# Side-chain swaps in a minibinder for a thioesterase domain-containing protein

The target is a thioesterase domain-containing protein from Chaetothyriales.

Target sequence: MGPSSRRYGPEFLEIPGIKNDFRIADPKARIAEYLKFYQRSDSASHFESALMRDIQILSATGPPNTTSVFELEMTPTYCSRMGNAHGGAVSLIFDMCTSMCIAPVARQGFWEFGGVSRTLNVTYMRPVRQGITVLIECEVLQVGKRLAMIRGLMKDKADGRVLCSCEHDKASIEFPETKL

Starting binder sequence: SMKEAAERAERLLEKAAEKGIFNWEFDKALADYYIGEYFYAKYSKKVKSEELKKKLDKIYAEGYKKIAKEVEKLLK

Co-folded model of the target and the binder:
Amino acid sequence: MGPSSRRYGPEFLEIPGIKNDFRIADPKARIAEYLKFYQRSDSASHFESALMRDIQILSATGPPNTTSVFELEMTPTYCSRMGNAHGGAVSLIFDMCTSMCIAPVARQGFWEFGGVSRTLNVTYMRPVRQGITVLIECEVLQVGKRLAMIRGLMKDKADGRVLCSCEHDKASIEFPETKL
Amino acid sequence: SMKEAAERAERLLEKAAEKGIFNWEFDKALADYYIGEYFYAKYSKKVKSEELKKKLDKIYAEGYKKIAKEVEKLLK
Repeated sequence: MGPSSRRYGPEFLEIPGIKNDFRIADPKARIAEYLKFYQRSDSASHFESALMRDIQILSATGPPNTTSVFELEMTPTYCSRMGNAHGGAVSLIFDMCTSMCIAPVARQGFWEFGGVSRTLNVTYMRPVRQGITVLIECEVLQVGKRLAMIRGLMKDKADGRVLCSCEHDKASIEFPETKL
Repeated sequence: SMKEAAERAERLLEKAAEKGIFNWEFDKALADYYIGEYFYAKYSKKVKSEELKKKLDKIYAEGYKKIAKEVEKLLK
């Protein structure tokens, strides 16, 4: 939903990662489908594109304990001239990681197309210094038909210190009465 | 008719946008509308009988009417 968003045509749902492919049983593999879009040579450049190409998924689990762990090297792309991550970059990282974390819950008629953000709350507790590798640990705290709450923690991979935290409220995308 | 329901939902979405209503409820309604357009186009090409076409149109008309209701709440 960026500032340059256009009305989507029918074909946008044929791009990997737009619709959750619930036939993929492995949670990690299902989330990886989301990332495939950004690795195509013909993909358009969007606000999140560099992040989605850089980020790595390390692990994921499905219901009832739906979690995921992502890894990212904090290159200058995500940082200010002062050598720390921009708060906005940290917010984008959480936005994308917690959004992807929900994919393993999807099934026909339930979060098939992900959702839209209601709120994204980020708390910056310690500096995220340029050059470190962070882990982004995500957990679906609650998911119903219409709403989901996902939390995130960003940790320094080297020593496990918590740097930032996130709470992300999402509303599912669905067309009412989509079963045919 | 399904076409009338879809057109009404679209007009209400346009009206909400003109009024600057861009909250998460609007984002969801807009996304739901596009999902409806996608699936109607996909399934209408596969339906071979008038009986199935009527069922398809009824289902989608109900979907668009629900979207219109949600947008009407935003406009109040």

Every structure and binding effect here is computed and would need experimental testing.

## G36E/I59T/K66Y

Following G36E/I59T/K66Y, predicted binding is reduced. In the starting binder, G36 grazes target F175, I59 brushes target E177 and K179, and K66 has no lasting contact. The mutant cannot be placed reliably on the target. A charged side chain replacing glycine may crowd the target's F175 ring, but any of the swaps could be responsible. The starting design stays.

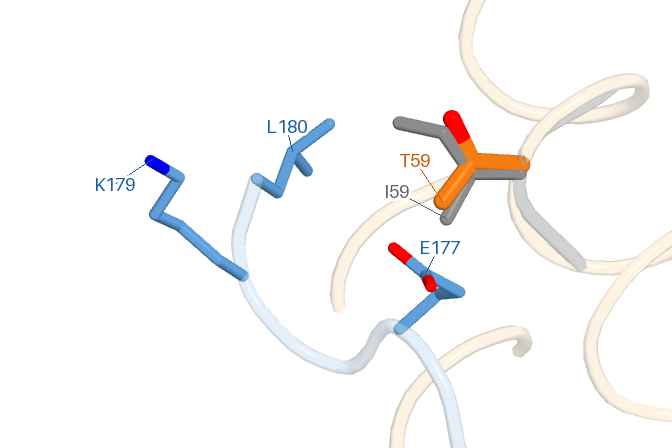
I59T overlaid on the earlier pose near target E177, K179 and L180, with the old side chain gray, the new one orange and target residues blue. Throughout, dashed lines are the polar contacts of just the one model drawn; only those that persist from model to model count as bonds in the text.

## K28L/D32Q

It would seem that K28L/D32Q leaves predicted affinity higher. On binder helix 2, K28 hydrogen-bonds to the backbone of target S172, whereas leucine rests against target V116 and I173. Binder Q32 keeps aspartate's hydrogen bond to the target E174 backbone and also reaches I173. Covering these nonpolar side chains plausibly outweighs the lost bond, and glutamine removes a negative charge beside an acidic residue. Both swaps carry forward.

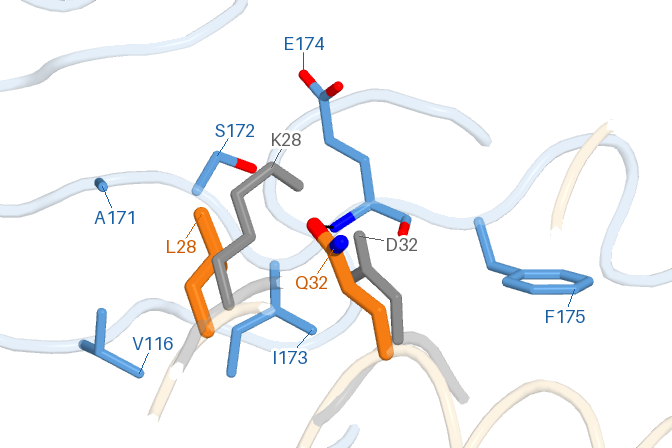
K28L/D32Q with target V116, S172, I173 and E174.

## Q32N/Y34L/Y64F

Relative to the best design so far, Q32N/Y34L/Y64F is predicted to bind worse. The binder's shorter N32 keeps the backbone hydrogen bond but no longer nestles against target I173 and E174. Binder L34 retains target Y8 while losing P3 and F12, and binder F64 meets target F175 as tyrosine did. Lost packing may explain the decline, though no swap is isolated. None is kept.

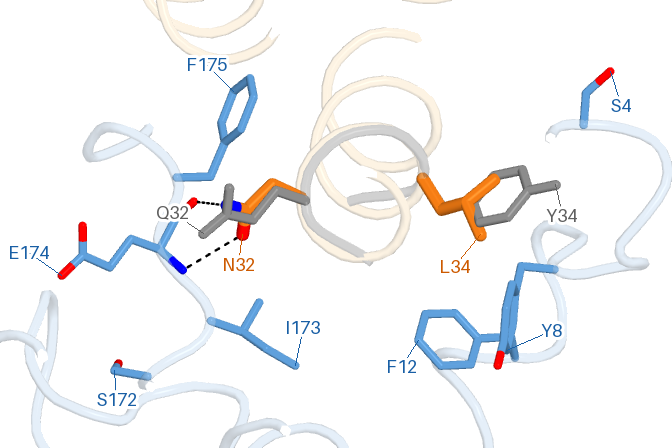
Y34L and Q32N with target Y8, F12, I173 and E174.

## L13R/E14D

Following L13R/E14D, modelled binding is greatly reduced, and the pair is dropped. Both original residues lie on binder helix 1 and touch target P3. The mutant has no dependable bound structure, so it is only an inference that charged arginine fits poorly where leucine sat.

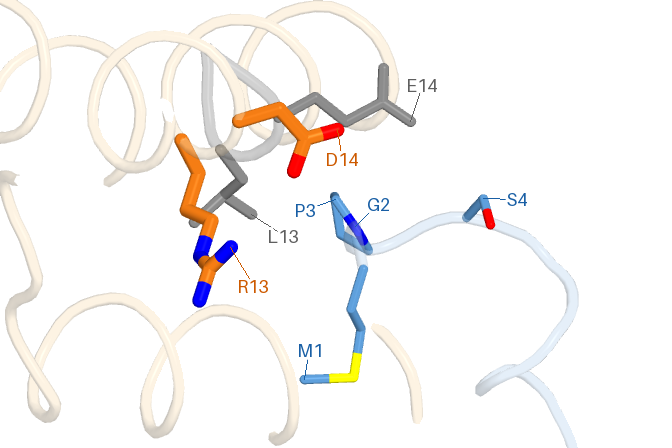
L13R/E14D overlaid on the earlier pose beside target M1, G2, P3 and S4.

## Q32M/Y38R

Q32M/Y38R appears to leave computed affinity much lower. How this mutant sits is uncertain, but methionine's side chain cannot reproduce the hydrogen bond from binder Q32 to the target E174 backbone. Arginine also brings charge where binder Y38 lay against nonpolar target L13. Either change could be costly, and neither is kept.

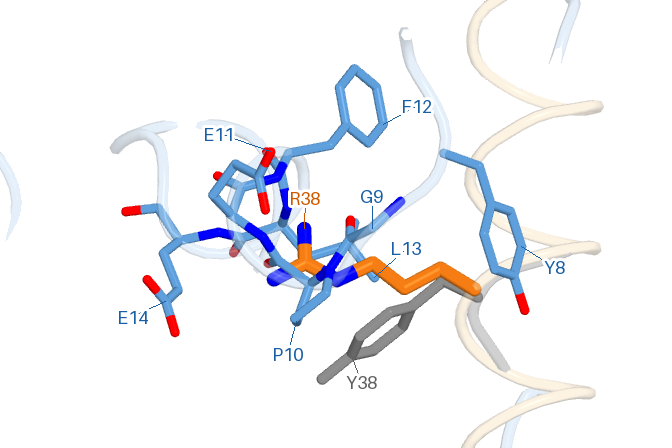
Y38R overlaid on the earlier pose near target P10, L13 and E14.

## E10R/A17V

Compared with the best design so far, E10R/A17V is expected to bind about the same. On binder helix 1, E10 skims target P3 and S4, and arginine merely skims target M1. Binder position 17 makes no consistent contact either way. These positions seem peripheral, and the swaps are not adopted.

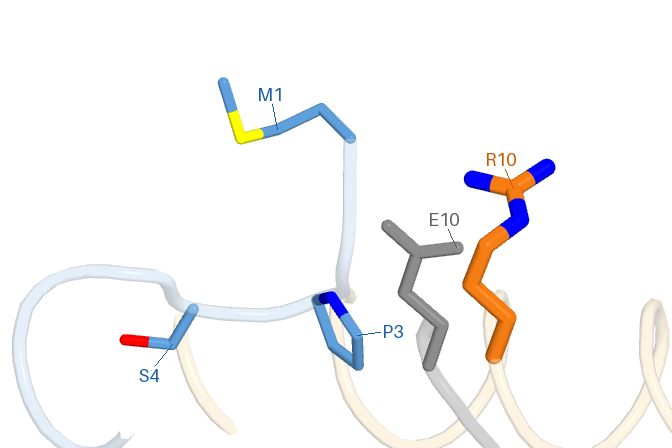
E10R with target M1, P3 and S4.

## L28N/Y34V

After L28N/Y34V, predicted binding falls sharply. Binder L28 had covered target V116 and I173, while binder Y34 met target P3, Y8 and F12. Polar asparagine is probably a poor partner for the valine and isoleucine, but the mutant's placement is unresolved and the swaps cannot be separated. Both are discarded.

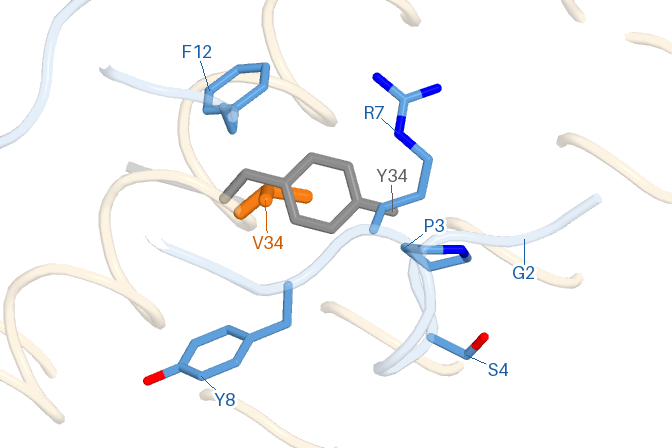
Y34V overlaid on the earlier pose near target P3, Y8 and F12.

## E14L/Q32D/Y43R

It would seem that E14L/Q32D/Y43R leaves modelled affinity far lower. Beforehand, binder E14 touches target P3 and binder Y43 touches target T178; the new contacts cannot be assigned reliably. Restoring aspartate at binder position 32 returns a negative charge beside target E174. The starting design accommodates that aspartate, however, so the other swaps may well contribute. None carries forward.

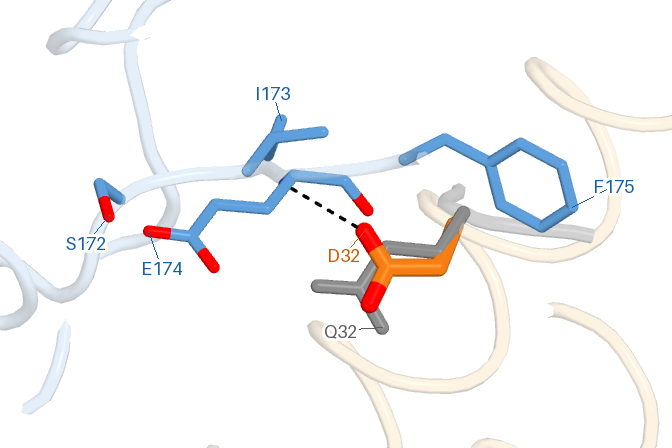
Q32D with target S172, I173, E174 and F175.

## Q32Y/I35M

Against the best design so far, Q32Y/I35M is predicted to bind much worse and is set aside. No trustworthy arrangement emerges for this mutant. Bulky tyrosine may not fit where binder Q32 bonds to the target backbone, and the longer methionine may disturb the fit binder I35 had with target F113 and I173.

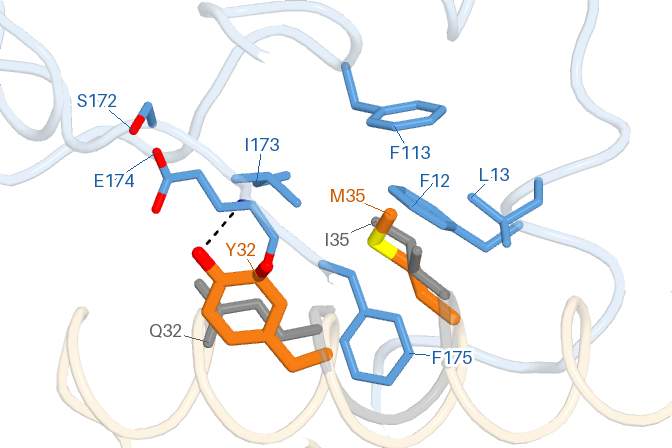
Q32Y/I35M with target L13, F113, I173, E174 and F175.

## I35V/L52Q/Y60K

Following I35V/L52Q/Y60K, predicted binding is enhanced. The binder's smaller V35 keeps target F113 and trades I173 for L13 and F175. On binder helix 3, Q52 reaches target L180, where leucine had no steady partner. Binder K60 still lies against target F175 and adds a hydrogen bond to the P176 backbone. Lysine may suit this spot because its hydrocarbon stem can cover a ring while its tip donates a hydrogen bond. The swaps carry forward together, their separate contributions unknown.

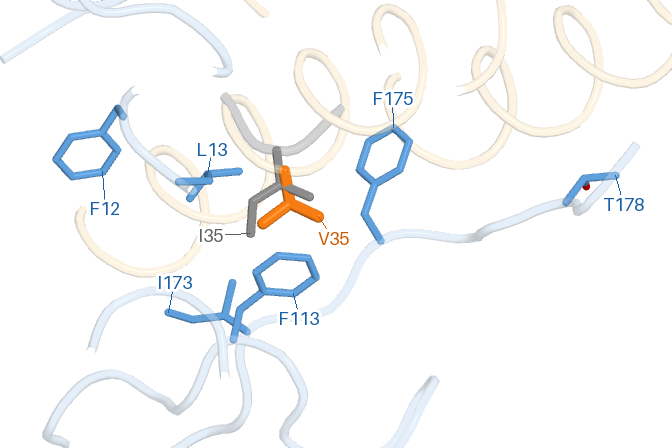
I35V with target L13, F113, I173 and F175.

## F39L/Y43E

F39L/Y43E appears to leave computed affinity much higher. On binder helix 2, L39 keeps phenylalanine's contacts with target F113, F175 and E177, giving up P176. Binder Y43 had hydrogen-bonded to target E177, whereas glutamate bonds to both the side chain and backbone of target T178. Binder K55 also gains a bond to the target K179 backbone. This hold on the target's terminal loop plausibly outweighs the like charges now close together: binder E43 with target E177, and binder K42 with target K19. Both swaps are kept.

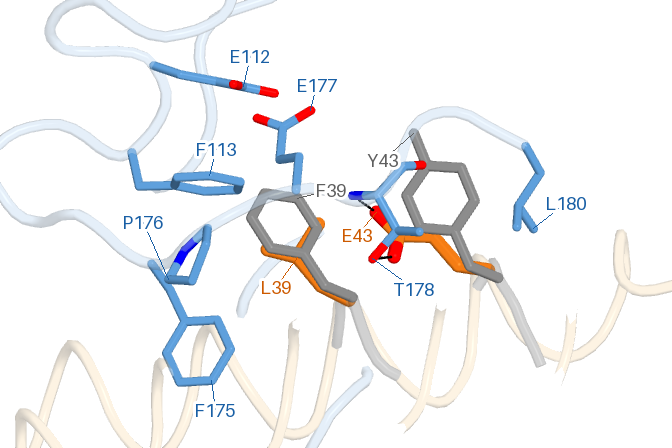
F39L/Y43E with target F113, F175, E177 and T178.

## W24Y/K60R

Relative to the best design so far, W24Y/K60R is expected to bind far worse. Binder Y24 meets target R118 and A171 as tryptophan did, but with a smaller ring. Binder R60 stays against target F175 and forms a salt bridge with E177, losing lysine's hydrogen bonds to the P176 backbone and T178. Binder V35 also loses target I173 and F175. The salt bridge apparently cannot make up for these changes, and the pair is dropped.

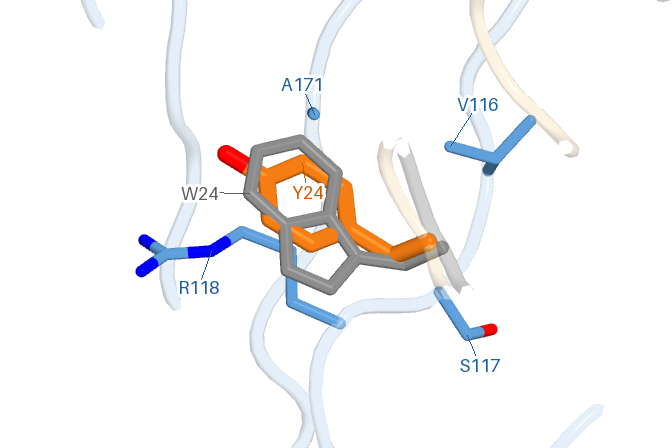
W24Y with target V116, S117, R118 and A171.

## Y38L/E43V

Following Y38L/E43V, modelled binding is greatly reduced. By this stage binder Y38 lies against target L13, E14, K19 and F113 and hydrogen-bonds to that glutamate, while binder E43 bonds to target T178. Neither replacement side chain can form hydrogen bonds, which may be why the mutant finds no convincing placement. Neither is kept.

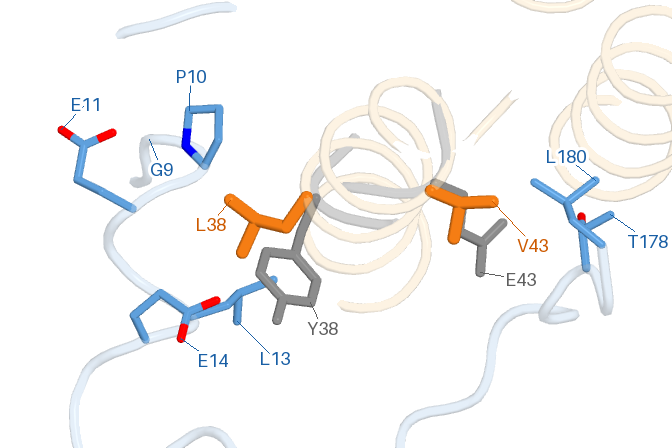
Y38L/E43V overlaid on the earlier pose near target L13, E14 and T178.

## Y34G/I59V/I67V

It would seem that Y34G/I59V/I67V leaves predicted affinity about where it was. Binder G34 only grazes target Y8, but binder A31 and V35 now touch that ring, perhaps compensating for the missing tyrosine. On binder helix 3, V59 retains target P176 and T178, and V67 retains target F175. The smaller residues appear tolerated but are not adopted.

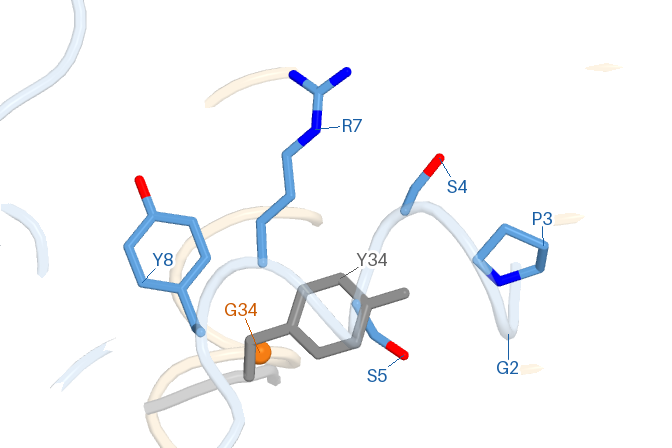
Y34G with target P3, R7 and Y8.

## E14F/K42Q

Compared with the best design so far, E14F/K42Q is predicted to bind about equally well. Binder position 14 has no persistent contact before or after. Binder Q42 removes the positive charge near target K19 without finding a new partner, which suggests that this repulsion costs little. The design stays unchanged.

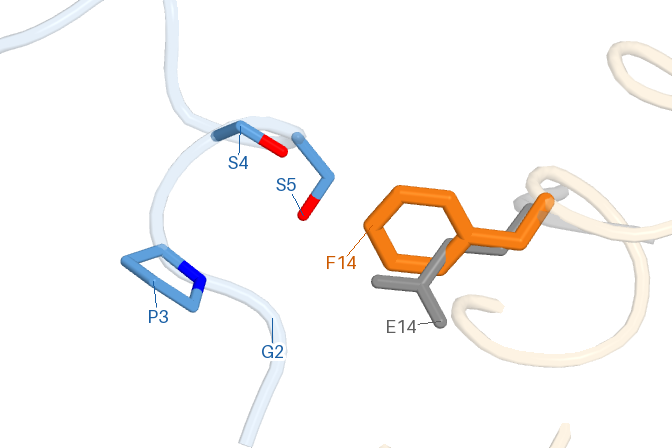
E14F with target G2, P3, S4 and S5.

## W24E/F26S/L30D

After W24E/F26S/L30D, computed binding drops steeply, and the swaps are discarded. Binder W24 had covered target R118 and A171, whereas binder L30 only brushed target R7 and Y8, and binder F26 had no regular contact. The new geometry is uncertain. Making these large hydrophobic residues polar could remove useful interface or unsettle the binder's own fold.

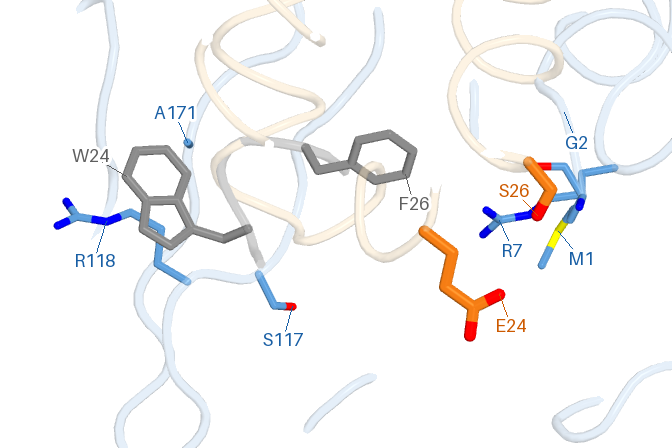
W24E and F26S overlaid on the earlier pose near target R7, R118 and A171.

## E14F/Y38I/I59K

E14F/Y38I/I59K seems to leave predicted affinity much lower. Binder F14 again has no steady target partner. Binder I38 keeps only target L13, and binder K59 exchanges packing against target P176 and T178 for a salt bridge with E177. The binder shifts, and its Q32 loses packing against target I173 and E174. The swaps at 38 and 59 are the likelier causes, and none carries forward.

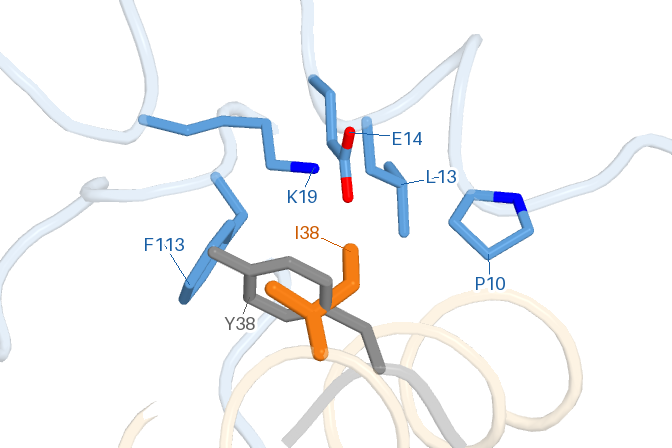
Y38I with target P10, L13, E14, K19 and F113.

## The resulting design

The best design overall is K28L/D32Q/I35V/F39L/Y43E/L52Q/Y60K. It has a confidently modelled interface and is predicted to bind far better than the start.

Final binder sequence: SMKEAAERAERLLEKAAEKGIFNWEFDLALAQYYVGEYLYAKESKKVKSEEQKKKLDKIKAEGYKKIAKEVEKLLK

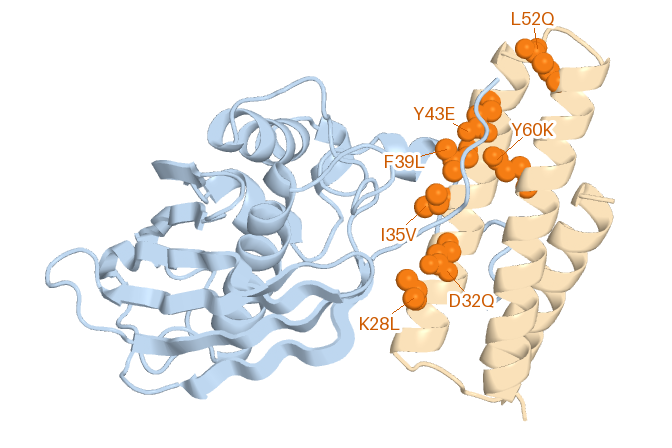
The whole final complex, with the target pale blue, the binder pale orange and side chains that differ from the start as orange spheres.

## What this target wants from a binder

The predictions favor a largely nonpolar face on binder helix 2: W24 over target R118 and A171, L28 against target V116 and I173, and aliphatic V35 and L39 against target F113 and F175. Binder Y38 adds a ring against target L13 and a hydrogen bond to target E14. On binder helix 3, I59 covers target P176, while Y64 and I67 help cover target F175.

They also favor hydrogen bonds along the target's terminal loop, from binder Q32 to the target E174 backbone, binder E43 to target T178, and binder K60 to the target P176 backbone and T178. Binder positions 10, 17, 34 and 42 look more forgiving, and valine seems sufficient at 59 and 67.

Because the swaps come in groups, preferences at single positions remain inferences. With that limit, the predictions argue against replacing binder W24, Q32 or Y38, making position 28 polar, or trading packing and hydrogen bonds for a salt bridge with target E177.